Designing a nanobody against a Flavobacteriaceae acyl-CoA-binding protein

How can a few loops grip a surface that mixes oily side chains with charges? This site on an acyl-CoA-binding protein from Flavobacteriaceae offers helices lined with aliphatic and aromatic residues, a loop with exposed backbone, and flanking lysines. A binder has to cover the nonpolar parts while leaving polar groups with partners or water.

Target sequence: MDSLDKEFEEAYTKISEEAINLPPDVMLRIYAYYKQATQGLSHKDFENMSQSLKNSFKFNAWTQVSHLSTEEAKREYIKIAHEIFKEN

Starting nanobody: QVQLVESGGGSVQAGGSLRLSCAASGKITSFMAMGWFRQAPGKEREGVAALGVFGGETYYADSVKGRFTVSLDNAKNTVYLQMNSLKPEDTALYYCAAARFSFDLNLKEESYNYWGQGTQVTVSA

Computed backbone of the complex, before any changes:
Amino acid sequence: MDSLDKEFEEAYTKISEEAINLPPDVMLRIYAYYKQATQGLSHKDFENMSQSLKNSFKFNAWTQVSHLSTEEAKREYIKIAHEIFKEN
Amino acid sequence: QVQLVESGGGSVQAGGSLRLSCAASGKITSFMAMGWFRQAPGKEREGVAALGVFGGETYYADSVKGRFTVSLDNAKNTVYLQMNSLKPEDTALYYCAAARFSFDLNLKEESYNYWGQGTQVTVSA
């Protein structure tokens, strides 16, 4: 396991266990980067989605970051974690 | 501190309908998912229905598909479970639950961080 993957997993665990009272826009960014980092939005996935999901806030957030590579998305997820849990 | 309070339970004859409500004391956008679970006498608690708060997607246990509908009213900070075509086997204590983070919607108890006290639904033959 490389260091990026380890940092990403640590950030995921810490956000999942400890992040509270986040604003909705931060919640959507966390969702979007996670989905991009772990799955990516392929052309086939887009074609198979229901229209109601395509109209959702979380799908919109995901599409906004869908240009990122998985590595770039992992780094952005880790950055959000550091911002949430910065010392003090 | 978020509290979840269920209401709308009661007794109904088979074939009838009930609508359960779950009111959250905090902002419902603090959660990625809301769910309904139930526990019948002598059985383990099981997932019934879940809803993604930001996406509006839904997920149902096979036993309730087509009969139950979960929905959300953001303005009232309330999640609903509409239960139609009720059967005696739907008799249970129904719990509302919330997950701060849910990247894939599911009915796993361990994914949900907050729980209500439950509301009783009794369906007589």

Residues are numbered sequentially along each chain, not by an antibody scheme. Every structure and verdict here reflects how a model sees the interface, and none comes from an experiment. Each trial mutates the baseline, the best design so far, and is judged against it.

Trial 1. What does F31N do in the binder's CDR1, where the phenylalanine only grazes target M27? Prediction: the mutation is computed to be unfavorable, and the model cannot place the binder reliably. So faint a contact does not explain this; the ring may help shape the loop.

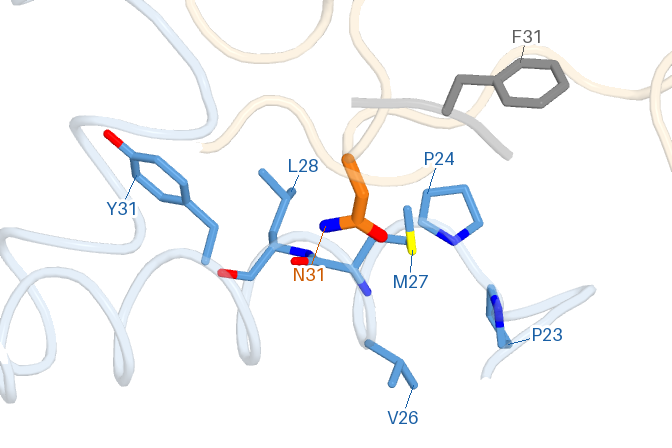
F31N overlaid on the baseline pose near target P24, M27 and Y31, with the old side chain gray, the new one orange and target residues blue. Each close-up shows one of several predicted models, with close polar atoms joined by dashes; the description keeps to bonds found in a majority of the models.

Trial 2. Binder E57, in CDR2, forms a salt bridge with target K58. How does E57S fare? Prediction: serine is computed to be unfavorable, leaving the docking uncertain. A short, neutral side chain cannot supply the charge pairing, which probably helps hold this loop in place.

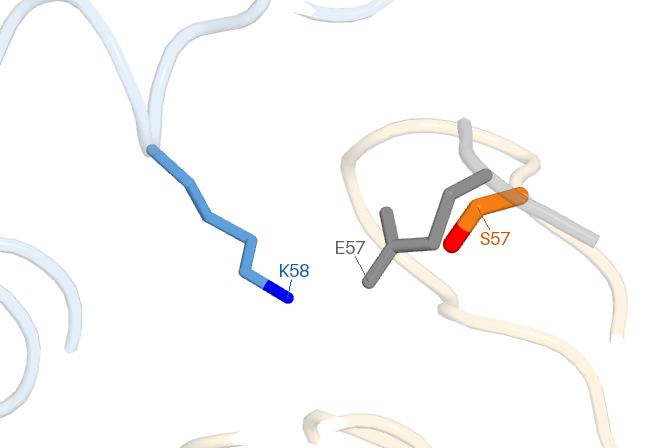
E57S beside target K58.

Trial 3. What follows from R100F in CDR3, where the binder's arginine hydrogen-bonds to the backbone of target S16, E17 and A19 and rests against I20? Prediction: the swap is computed to be unfavorable, with no dependable binding mode. Phenylalanine could cover an isoleucine, but its ring donates no hydrogen bonds, likely leaving those backbone groups without a partner.

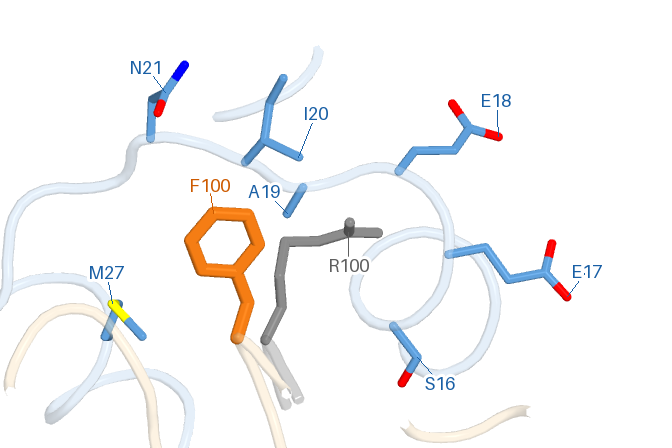
R100F with target S16, E17, A19 and I20.

Trial 4. Binder F31 brushes target M27. What happens with F31S? Prediction: this substitution is computed to be unfavorable, and no clear complex emerges. Serine, like asparagine, is small and polar, which fits the idea that the loop relies on the ring's bulk.

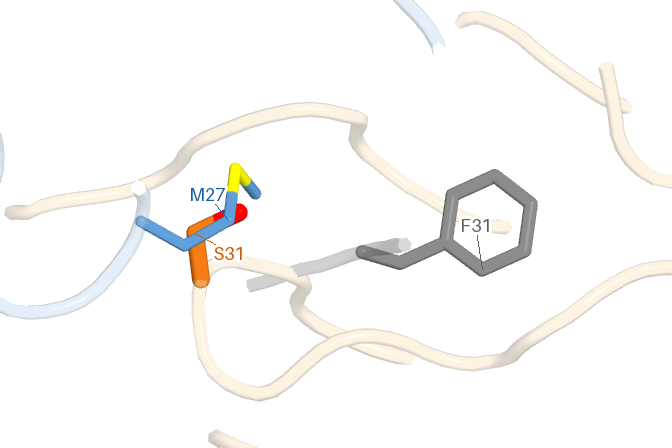
F31S overlaid on the baseline pose near target M27.

Trial 5. Binder F101, in CDR3, nestles among target I15, S16, A19, L22, M27 and I30. What does the hydroxyl of F101Y do there? Prediction: tyrosine is computed to be unfavorable, and the binder's position becomes doubtful. This mostly nonpolar pocket may offer neither room nor a partner for a polar tip.

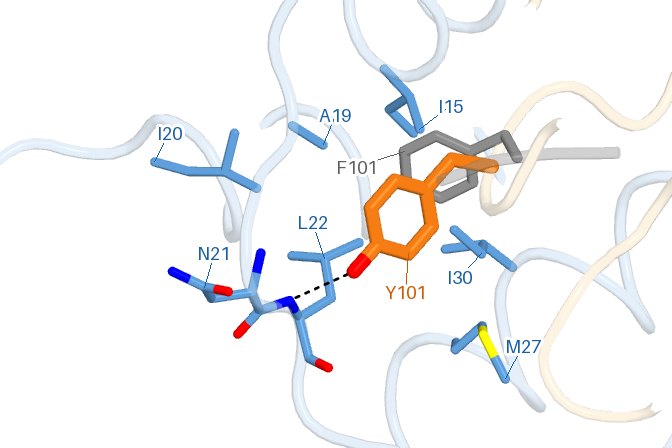
F101Y among target I15, A19, L22, M27 and I30.

Trial 6. How does F103M affect CDR3, where the binder's ring lies against target Y12, I30, Y31 and Y34? Prediction: the change is computed to be unfavorable and yields no trustworthy pose. Methionine is hydrophobic but flexible, and a tyrosine-lined pocket probably prefers a flat, rigid ring.

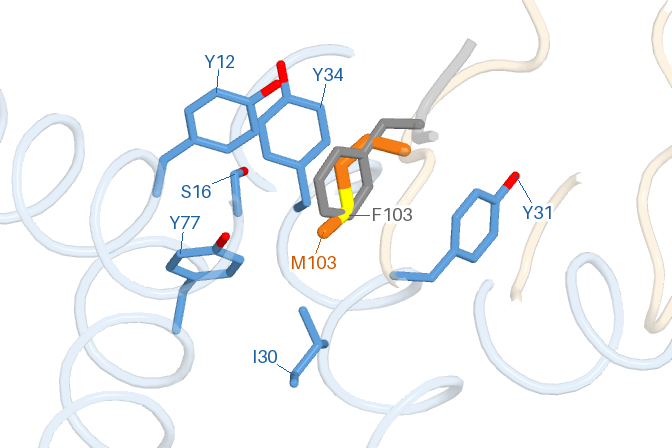
F103M among target Y12, I30, Y31 and Y34.

Trial 7. In CDR2, binder F54 covers target P24, M27, L28 and K58. What comes of F54I? Prediction: isoleucine is computed to be unfavorable, with the complex left unsettled. Its shorter, branched shape likely cannot span the patch as a ring does.

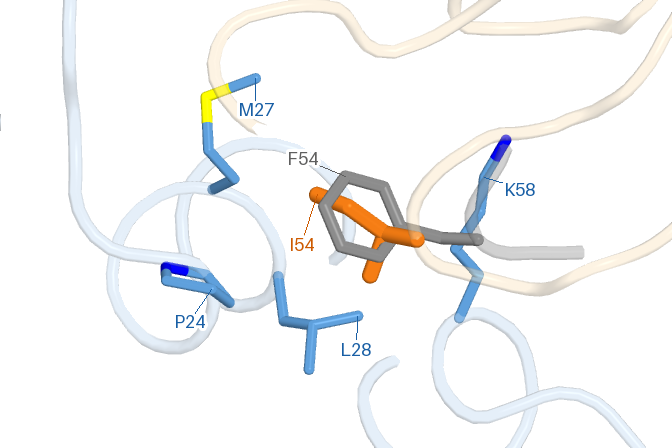
F54I with target P24, M27, L28 and K58.

Trial 8. What if the binder takes F31I and F103Y together, changing the ring that skims target M27 and the ring among target Y12, I30, Y31 and Y34? Prediction: the pair is computed to be unfavorable, and the model finds no convincing fit. Earlier losses at position 31 make F31I a suspect, but this trial cannot separate the mutations.

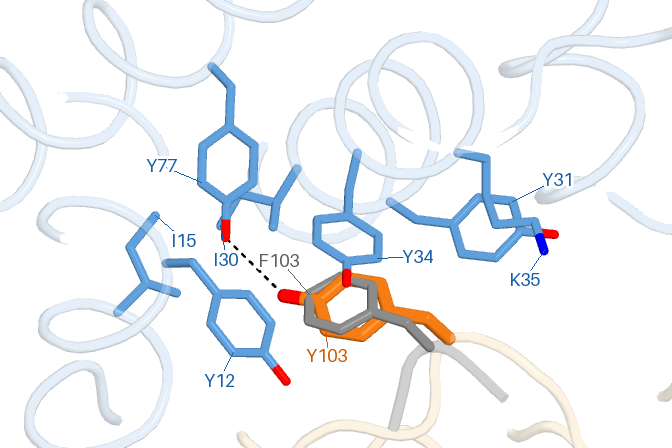
F103Y, from the double mutant, with target Y12, I30, Y31 and Y34.

Trial 9. Binder F54 lies over target P24, M27, L28 and K58, while binder F103 meets target Y12, I30, Y31 and Y34. What do F54A and F103E do together? Prediction: they are computed to be unfavorable, and no reliable arrangement remains. Alanine gives up packing surface and glutamate brings charge to an aromatic pocket; either could be responsible.

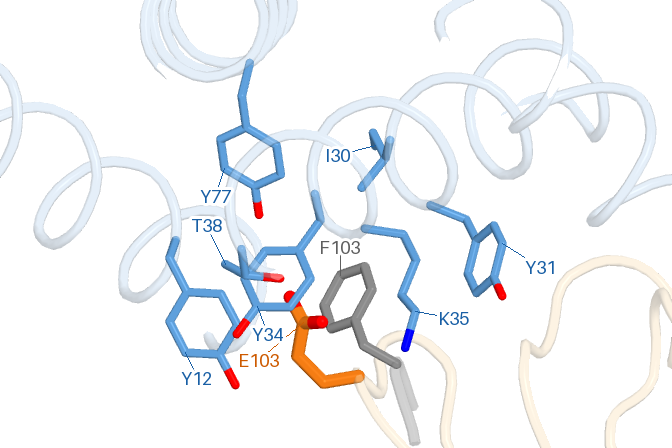
F103E, from the double mutant, overlaid on the baseline pose near target Y12, Y31, Y34 and K35.

Trial 10. How does F54Y change the binder's fit against target P24, M27, L28 and K58, where the phenylalanine sits? Prediction: the mutation is computed to be strongly favorable and joins the baseline. Tyrosine touches the same residues, so the contacts do not explain the size of the gain. Plausibly the ring preserves the packing while the hydroxyl suits a partly exposed spot near a lysine.

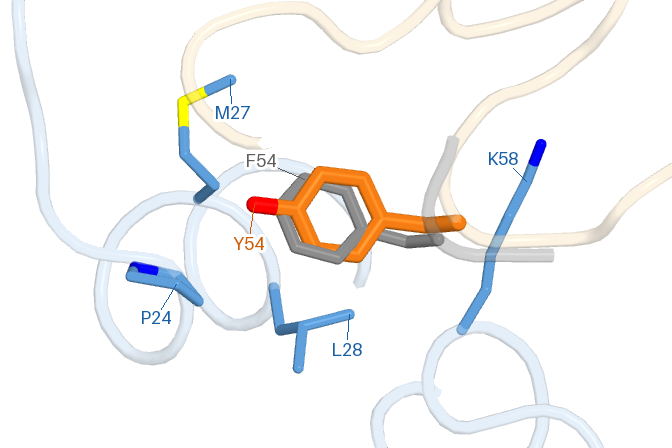
F54Y with target P24, M27, L28 and K58.

Trial 11. In the new baseline, binder F103 still contacts target Y12, I30, Y31 and Y34, and also makes a backbone hydrogen bond to target K35. What is the effect of F103Q? Prediction: glutamine is computed to be strongly unfavorable, with no credible docking. As with methionine, a flexible chain seems a poor substitute for an aromatic face.

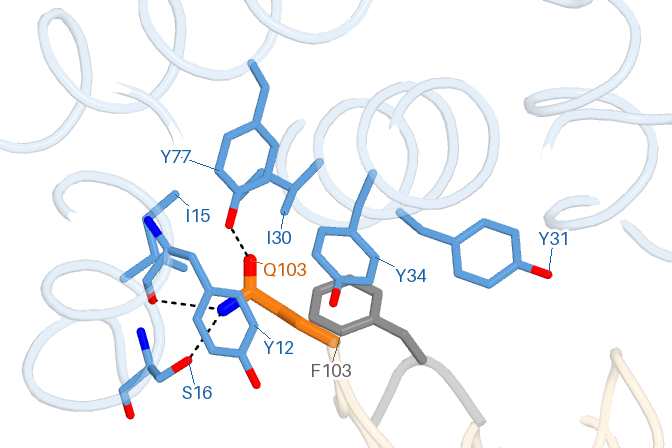
F103Q among target Y12, I30, Y31 and Y34.

Trial 12. What does E57D do, shortening the binder side chain that pairs with target K58? Prediction: aspartate is computed to be favorable and is carried forward. It keeps the salt bridge and adds contact with target L53. Elsewhere, binder M32 now reaches target I30, and the backbones of binder Y54 and target K58 form a hydrogen bond. The shorter acid may draw CDR2 closer while retaining the charge that serine lacks.

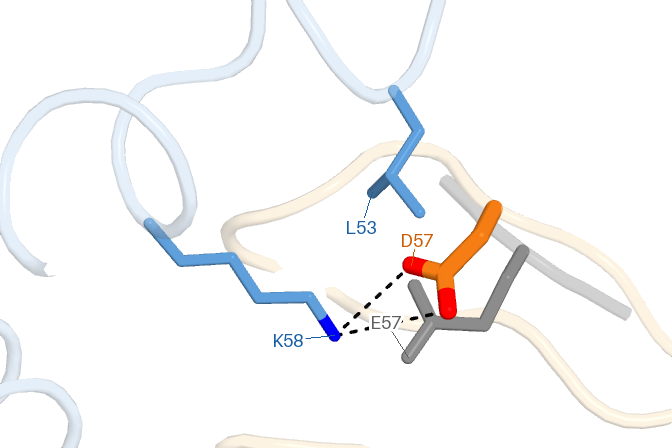
E57D with target L53 and K58.

Trial 13. How does F101D play out where the binder's ring is surrounded by target I15, S16, A19, L22, M27 and I30? Prediction: this is computed to be highly unfavorable, and the model no longer settles on a pose. Burying a carboxylate is costly, and together with the tyrosine result this suggests a pocket that rejects polar groups.

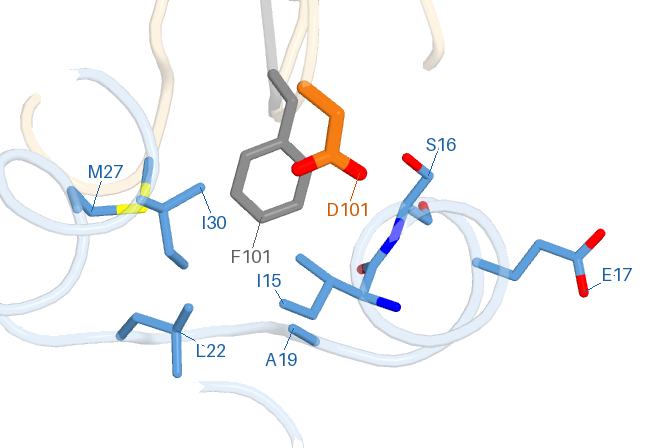
F101D overlaid on the baseline pose among target I15, A19, L22, M27 and I30.

Trial 14. With Y54 and D57 in the binder, what does F31N do to the ring that still just reaches target M27? Prediction: it is computed to be strongly unfavorable, again leaving the placement uncertain. The CDR2 mutations apparently do not replace whatever support F31 gives.

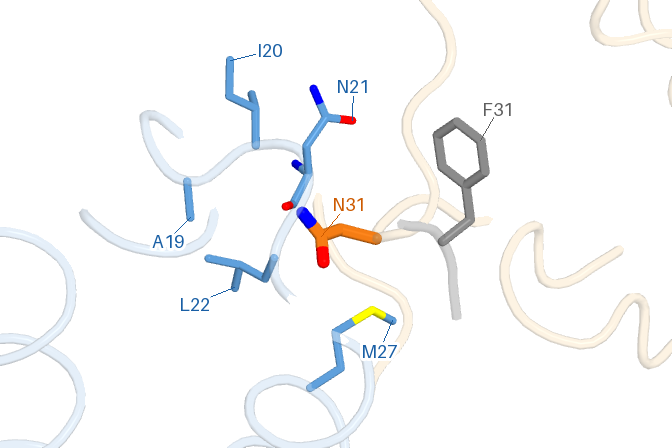
F31N near target N21, L22 and M27.

Trial 15. Binder T29, in CDR1, leans on target P24. What happens when T29V trades its hydroxyl for a methyl? Prediction: valine is computed to be strongly unfavorable, with no well-defined complex. The proline contact alone does not account for this, as the two side chains are similar in shape. The hydroxyl may stabilize the loop or favor contact with water.

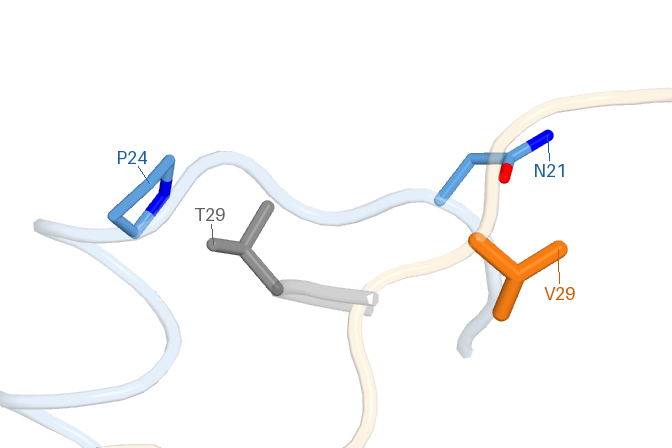
T29V overlaid on the baseline pose near target N21 and P24.

Trial 16. Binder S30, in CDR1, lightly touches target N21 and M27, while binder F103 sits among target Y12, I30, Y31 and Y34 with its backbone hydrogen bond to K35. How do S30V and F103Y fare together? Prediction: the combination is computed to be favorable, and both mutations are kept. V30 presses against target N21, and Y103 retains the phenylalanine's contacts. Valine may add useful surface while tyrosine preserves the ring, but neither can be credited alone. Tyrosine is evidently tolerated here, which adds to the suspicion of F31I in trial 8, although the baseline differs.

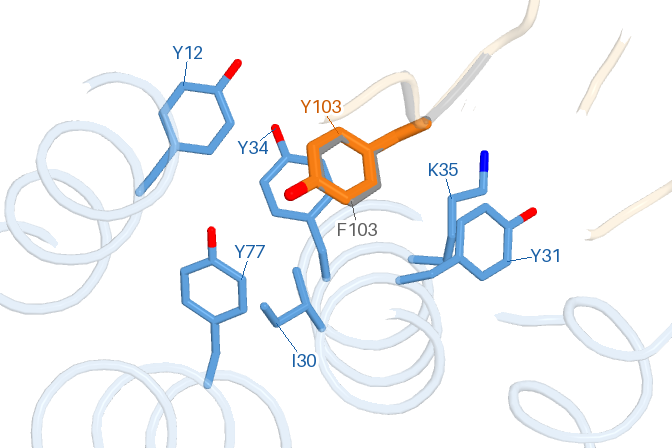
F103Y, from the double mutant, with target Y12, I30, Y31, Y34 and K35.

The best design overall carries S30V, F54Y, E57D and F103Y. It is computed to be far more favorable than the start, and its interface is modelled with confidence.

Final nanobody: QVQLVESGGGSVQAGGSLRLSCAASGKITVFMAMGWFRQAPGKEREGVAALGVYGGDTYYADSVKGRFTVSLDNAKNTVYLQMNSLKPEDTALYYCAAARFSYDLNLKEESYNYWGQGTQVTVSA

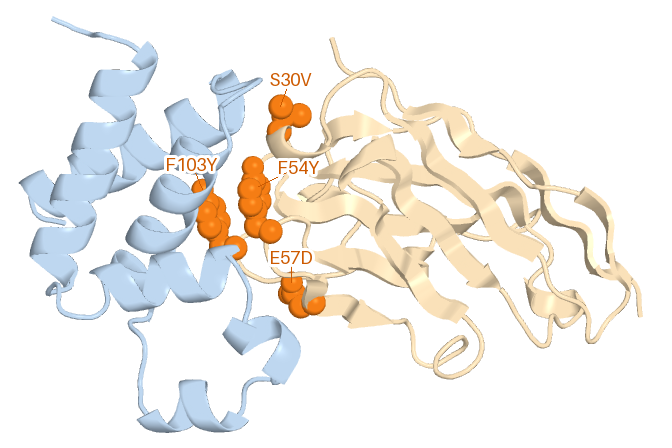
The final complex, with the target pale blue, the binder pale orange and the side chains that differ from the start as orange spheres.

What does this target want from a binder? The predictions favor aromatic rings at the core: phenylalanine at binder position 101 in the nonpolar pocket, phenylalanine or tyrosine at 103 among the target's tyrosines, and tyrosine at 54 over target P24, M27 and L28. Around them, they favor arginine at 100 for the target's exposed backbone and an acid at 57, preferably aspartate, for target K58. Binder D104 pairs with target K35 and binder M32 meets target M27, I30 and Y31, though neither position is tested.

In CDR1, the predictions favor keeping T29 and F31, with V30 supported only alongside Y103. They argue against polar groups at 101, nonaromatic side chains at 54 or 103, and removing the charged groups at 57 or 100. They also caution against treating a residue such as binder F31 as expendable because it makes little contact with the target.